Tuning a minibinder against an actinomycete flavin reductase like protein

An arginine on a surface loop was the landmark of this site, with both helix and loop residues of the starting binder gathered around it. It belongs to the target, a flavin reductase like domain-containing protein from Actinomycetes. All structures and outcomes here were computed, and none has been tested at the bench.

Target: MAPTPTPPSVAMPRTIPPPDDFRRVIGHFASGVTVVSTWRDGRPCGTTVSAVSSLSLDPPMLLVCMNERSATARAISASGHFAVNILREDQAATAERFARKGDDKFAGVPICREPGGLPLLVGALATLECRVVREVVGGTHSVFLAEVDRARARAGSPLAYFRGRLGSLDDALWSPTPQRATAREEDR

Starting binder: GDEELKQSLNLRVALELADQGGDFDGLTTLEEIQDMKADVKEAIAEKEEKLEEAKEEGDEEMIYYHSKFIEVANEILEDLEEREAELQS

Structure prediction before any mutation:
Amino acid sequence: MAPTPTPPSVAMPRTIPPPDDFRRVIGHFASGVTVVSTWRDGRPCGTTVSAVSSLSLDPPMLLVCMNERSATARAISASGHFAVNILREDQAATAERFARKGDDKFAGVPICREPGGLPLLVGALATLECRVVREVVGGTHSVFLAEVDRARARAGSPLAYFRGRLGSLDDALWSPTPQRATAREEDR
Amino acid sequence: GDEELKQSLNLRVALELADQGGDFDGLTTLEEIQDMKADVKEAIAEKEEKLEEAKEEGDEEMIYYHSKFIEVANEILEDLEEREAELQS
């Protein structure tokens, strides 16, 4: 028999940050940039998402947050599956392309797919193929909690997003290798 | 450089508008489209105020950002109006 505790009241004024101020502040949490992709009516569908988090190692799980109005989010709700394409530092144009509206985001965009698999962006730093186990609504967004069925990574550096700016980890922020590292040549 | 900054700002604009519902191909009802139009119009009005502030301060980065937001948001609004007309016909 477990009691249901009532949390103590907090005697602080409720100040709700305006959206622009909230966006500014939360942007101090640096992130990678992804394209989340799935199938819609036999065609690839996808959008740029930065709100992705690892959730569990065993079982392997992650979550993504997407606006409920998004066609990609609705396609994920219907299909129960999605891929997370973690972008490389040289894929800023891809990030912009998939963040915009449009029917033909995938026109001319190379994708690869194994039989029965999800549409994966060629050149991505890493890909994770996921199965939705729960969808939770939070404000204007759905949170998709998903198990990871397949994960792959390549050599390279991520596209980073910090305070509204795109960049790489090799700038002034982090450089753990010698100046003329050639590991990227093996990426072929 | 200057092109990389513009790419960053373009992405920031797109992500902010995506927070409003992004890829509007998924909106299927008149009510959803009309709600989205209202939200976009409100966002434009807010950015117009911010743009004037940025101009008064001479903040070239924010002038570009707010101007680009308004430009893209108006394109979205135009598409929503077209889809609204299709659903009412």

That arginine was the target's Arg69, and its neighbors Ser70, Ala71, Thr72 and Arg74 faced the loop after the binder's first helix. The first helix itself lay across the target's Ala95, Tyr161 and Leu166, while the second and third offered mostly charged side chains. Each mutant was made from the current lead, initially the starting binder, and compared with it.

E32Y was predicted to weaken binding to the target severely. Glu32, on the binder's second helix, had formed a salt bridge with the target's Arg74. The mutant could not be placed reliably on the target, so its contacts were unknown. Tyrosine is bulky and neutral, and losing the charge pair was a plausible cause.

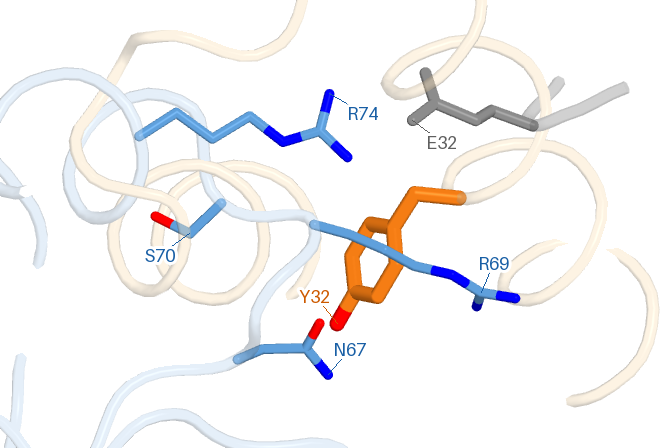
E32Y laid onto the earlier pose near the target's Arg69 and Arg74, with the old side chain gray, the new one orange and target residues blue. Each close-up shows one of several predicted models, with close polar atoms joined by dashes; only those that persist from model to model count as bonds in the text.

The A14S mutant was expected to bind about as well as the current lead. Ala14, on the binder's first helix, rested against the target's Ala99, and serine did the same. The added hydroxyl picked up no hydrogen bond, and the mutation was not kept.

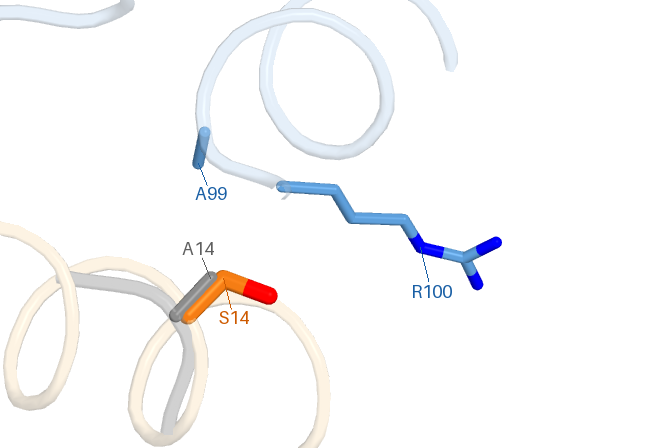
A14S beside the target's Ala99 and Arg100.

With D39G and E61R together, the complex was predicted to form far less readily. The binder's Asp39, on the second helix, had paired with the target's Arg69, and its Glu61, on the third, with the target's Arg165. No dependable pose emerged. Glycine removes one charge and tends to loosen a helix, while arginine would put a positive charge opposite another. Either could have done the damage.

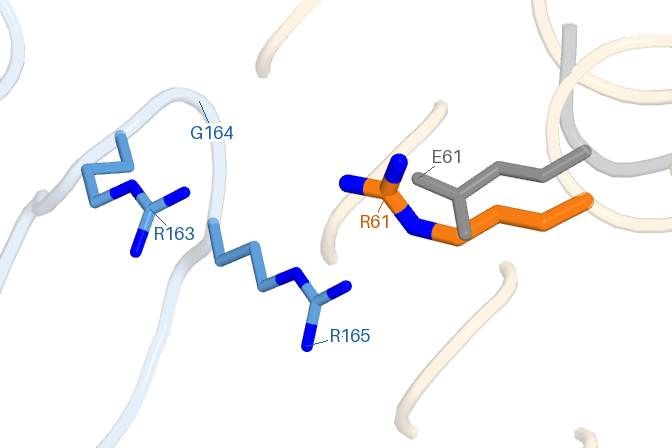
E61R with the target's Arg163, Gly164 and Arg165.

D19M plus D23Y sharply weakened predicted binding, leaving no trustworthy pose. Asp19, on the binder's first helix, had made a salt bridge with the target's Arg23 and a hydrogen bond with its His141. Asp23, in the binder's loop, had hydrogen bonded to the target's Ser70 and Thr72 and to the backbone of Ala71 and Thr72. Neither replacement could be expected to mimic a compact carboxylate, though the pair did not show which loss mattered more.

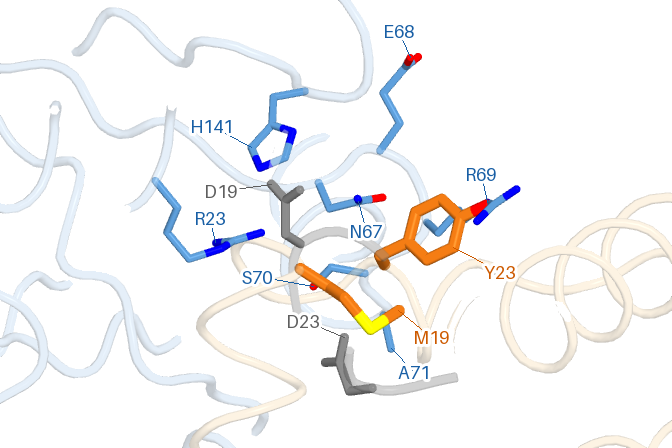
D19M and D23Y laid onto the earlier pose near the target's Arg23, Ser70, Ala71 and His141.

The S8L and L27Q double mutant was predicted to bind much less avidly than the current lead. Ser8, on the binder's first helix, had touched the target's Arg165 and hydrogen bonded to the backbone of Leu166, while the binder's loop residue Leu27 leaned on the target's Arg69. The mutant's placement was too uncertain to read. Losing the serine hydroxyl, or the greasy surface beside the arginine, might have been responsible.

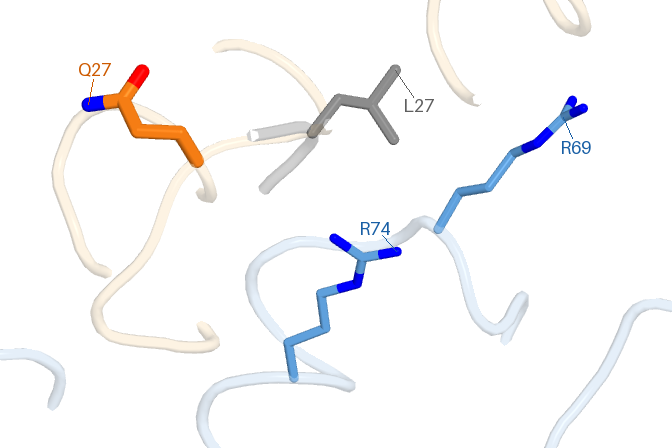
L27Q laid onto the earlier pose beside the target's Arg69 and Arg74.

Upon Q20M and M36F, the modelled complex formed more readily. The backbone of Gln20, at the end of the binder's first helix, had hydrogen bonded to the target's Arg69, and Met20 kept that bond and added a backbone bond to the target's Asn67. On the binder's second helix, Phe36 lay against the same arginine that Met36 had. Aromatic rings pair well with arginine, which may have helped, as may the easing of an unfavorable approach between the binder's Asp25 and the target's Asp103. The credit could not be divided, and both mutations went into the current lead.

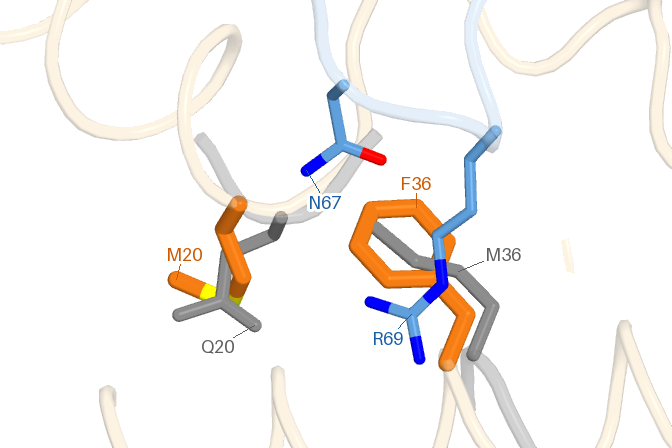
Q20M and M36F with the target's Asn67 and Arg69.

D23V with D25M was predicted to weaken binding drastically, and no reliable pose was found. In the binder's loop, Asp25 had only grazed the target, whereas Asp23 held the hydrogen bonds around the target's Ser70 and Thr72. Valine's side chain can make none of those, so position 23 was the likelier culprit, although the pair also stripped negative charge from a loop facing a basic surface.

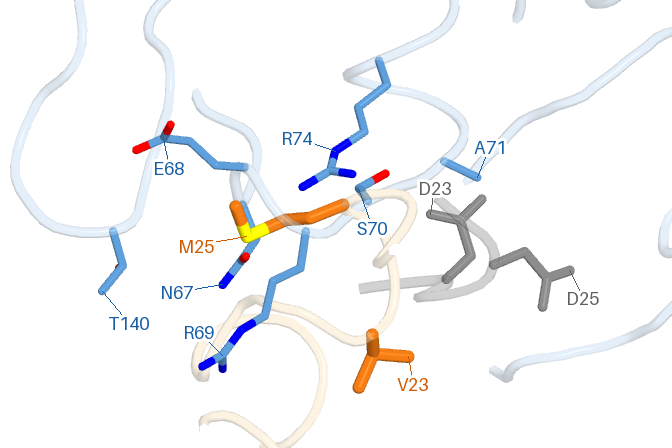
D23V and D25M laid onto the earlier pose near the target's Arg69, Ser70, Ala71 and Arg74.

The L15R mutant was expected to bind less avidly than the current lead. Leu15, on the binder's first helix, had nestled against the target's Thr48, Ala99 and Tyr161. Arginine kept the tyrosine contact and found a hydrogen bond to the target's Ser50, but gave up the other packing. That bond apparently did not pay for putting a charge into a largely nonpolar spot.

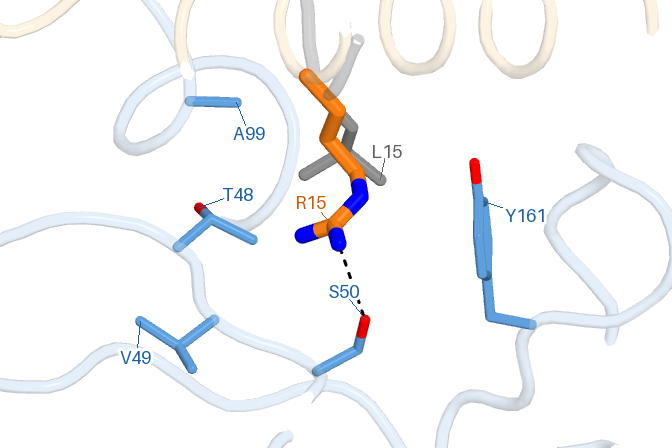
L15R among the target's Thr48, Ser50, Ala99 and Tyr161.

With F24Y and G26E, both in the binder's loop, the complex was predicted to form more readily. Tyr24 lay against the target's Lys101 just as phenylalanine had. Glu26 kept glycine's backbone hydrogen bond to the target's Arg74, and added a salt bridge with Arg40 and contact with Ala71. The binder's Asp25 also gained a salt bridge with the target's Lys101. Extra negative charge beside basic residues was an attractive explanation, but neither mutation was tried alone. Both were carried forward.

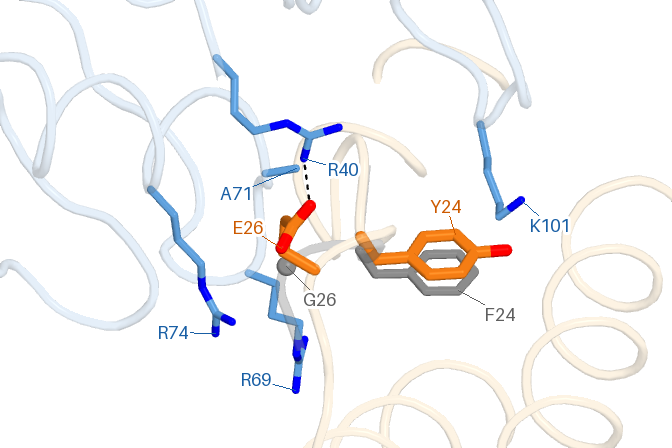
F24Y and G26E with the target's Arg40, Ala71, Arg74 and Lys101.

G21Q plus E46I weakened predicted binding. The binder's loop residue Gly21 had only brushed the target's Asn67 and Arg69, and glutamine gained a hydrogen bond to that arginine. Position 46, on the binder's second helix, had no lasting target contact before or after. Further off, the binder's first helix traded contacts, with Arg12 leaving the target's Gly164 and Ala18 leaving its Ala99. The contacts at the mutated positions did not explain the decline.

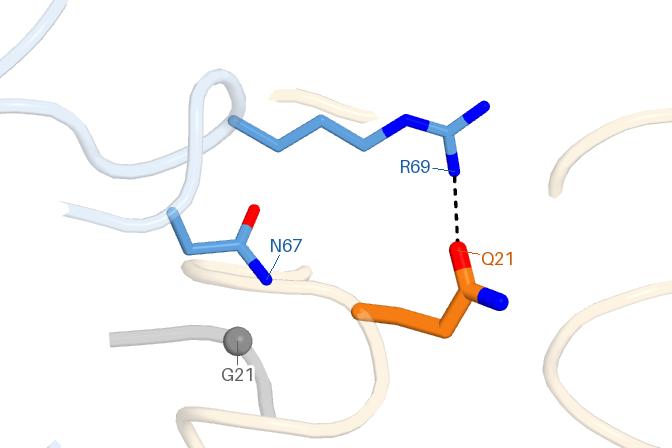
G21Q beside the target's Asn67 and Arg69.

The A14Y and D23H mutant was predicted to bind less avidly than the current lead. The binder's Ala14 had by then been touching the target's Glu96, and tyrosine extended this to Ala99 and Arg100. The binder's His23, however, abandoned the aspartate's network around the target's Ser70, Ala71 and Thr72, bonding to the backbone of Ala99 and resting on Lys101 instead. The lost network probably outweighed any benefit from wider packing.

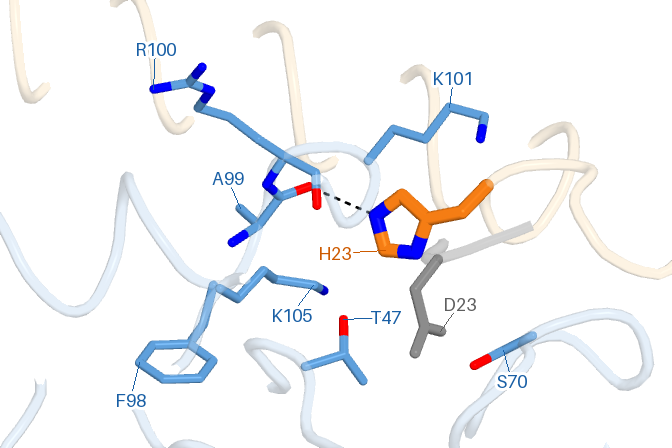
D23H with the target's Thr47, Ser70, Ala99 and Lys101.

Upon G22A, the complex was computed to form more readily. Gly22, in the binder's loop, had made no persistent contact. Alanine touched the target's Arg100 and made a backbone-to-backbone hydrogen bond with Lys101, although the binder's Asp25 lost its salt bridge to that lysine. The methyl group may have both filled a small gap and steadied the loop. This mutation joined the current lead.

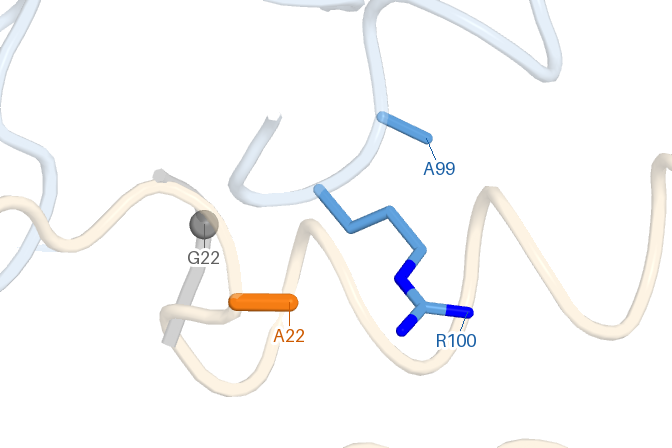
G22A beside the target's Ala99 and Arg100.

D23Y, this time alone, was predicted to weaken binding greatly. Besides its hydrogen bonds, the binder's Asp23 now had a salt bridge with the target's Lys105. Tyrosine kept the backbone-to-backbone bond with the target's Ala71, but lost the bridge and the bonds to Ser70 and Thr72, lying instead along Ala99, Arg100 and Lys101. Taken with the histidine and valine mutants, this suggested that the site needed a small, charged hydrogen bond acceptor.

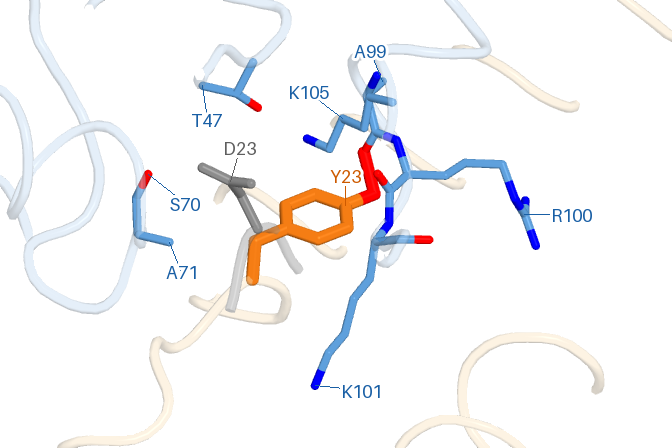
D23Y among the target's Ser70, Ala71, Ala99, Arg100, Lys101 and Lys105.

The L5E and E32D mutant was expected to bind less avidly than the current lead. Leu5, on the binder's first helix, had rested on the target's Arg165, and glutamate made no stable contact despite its complementary charge. The binder's Asp32, one carbon shorter than glutamate, hardly reached the target's Arg74, and the salt bridge disappeared. Either loss could have counted, but position 32 seemed to need length as well as charge.

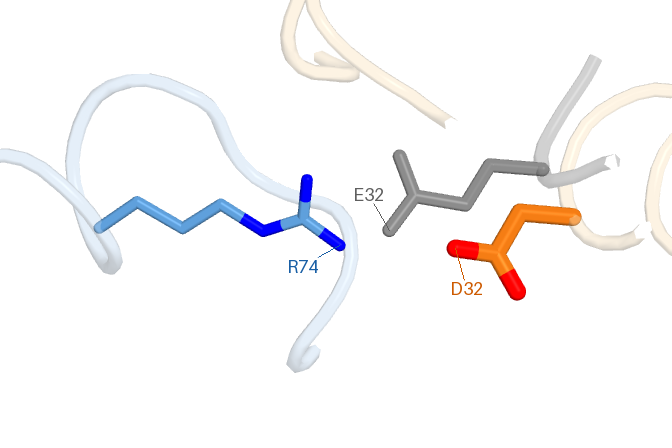
E32D beside the target's Arg74.

With G21S and V72Q, the predicted complex formed far less readily and had no credible pose. The binder's Gly21 had sat lightly by the target's Asn67 and Arg69, while Val72, on the binder's third helix, had pressed against the target's Arg100. Both mutants that replaced this glycine fell behind, so the loop may have needed its flexibility. Each carried a second mutation, though, and here the loss of valine's nonpolar contact was also plausible.

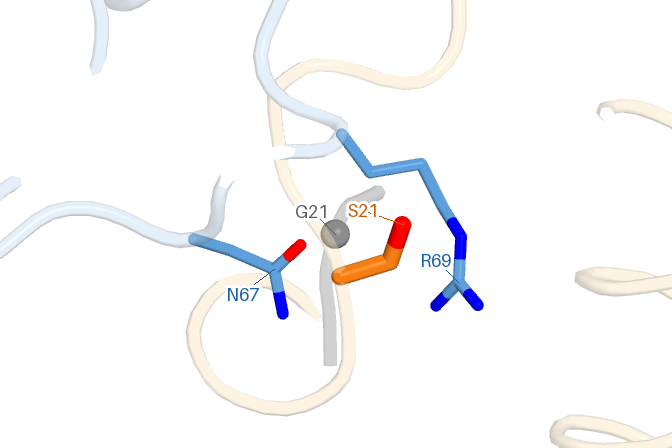
G21S laid onto the earlier pose near the target's Asn67 and Arg69.

Y24H with D25A weakened predicted binding by a wide margin. In the binder's loop, His24 kept tyrosine's contact with the target's Lys101 and added one with Arg69. Ala25 stayed against the target's Ala71 and gained contact with Arg74 and a backbone bond to Arg69, but lost the aspartate's salt bridge to Arg40. The binder's Ala22 also came away from the target's Arg100 and Lys101. The loop seemed to have shifted, and its new contacts apparently did not make up for the old.

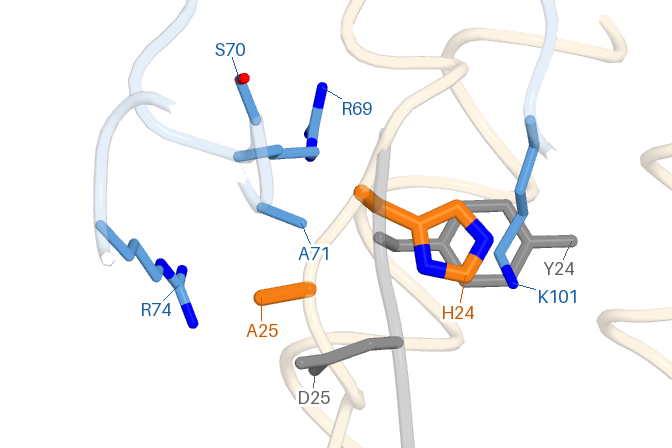
Y24H and D25A, with the old binder laid onto the new pose, near the target's Arg69, Ala71, Arg74 and Lys101.

The best design overall was the one reached with G22A, carrying Q20M, G22A, F24Y, G26E and M36F. It was predicted to bind far better than the starting binder, with a confidently modelled interface.

Final binder: GDEELKQSLNLRVALELADMGADYDELTTLEEIQDFKADVKEAIAEKEEKLEEAKEEGDEEMIYYHSKFIEVANEILEDLEEREAELQS

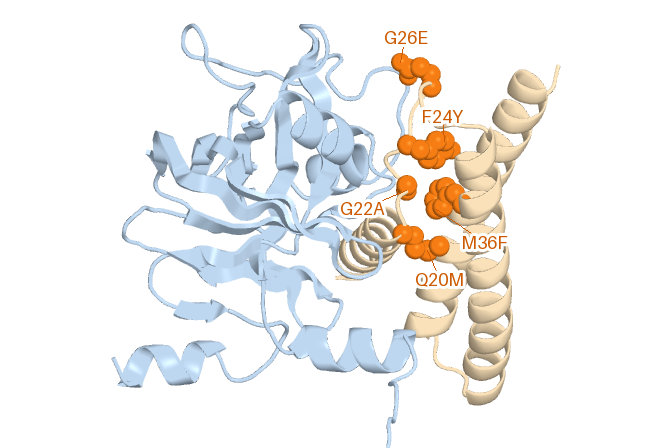
The final complex, with the target pale blue, the binder pale orange and the side chains that differ from the start as orange spheres.

The predictions favored a binder that met this basic surface with well-placed acids. The clearest cases were the binder's Asp23, facing the target's Ser70, Thr72 and Lys105, and its Glu32, reaching the target's Arg74. Evidence from paired mutations also supported keeping the binder's Asp19, Asp25, Asp39 and Glu61, near the target's His141, Arg40, Arg69 and Arg165 respectively. The binder's Glu26 arrived with an improvement, but its own contacts did not persist in the final model.

For packing, the models preferred leucine at binder position 15, against the target's Tyr161, and alanine at 22, beside the target's Arg100. Less certainly, they favored aromatic rings at binder positions 24 and 36, methionine at 20, glycine at 21, serine at 8, and nonpolar side chains at 5, 27 and 72. The things to avoid were bulky or nonpolar replacements for the binder's Asp23, a neutral or shortened side chain at 32, and a positive charge at 15. Extra contacts alone were a poor guide, since several mutants gained new ones while losing predicted affinity.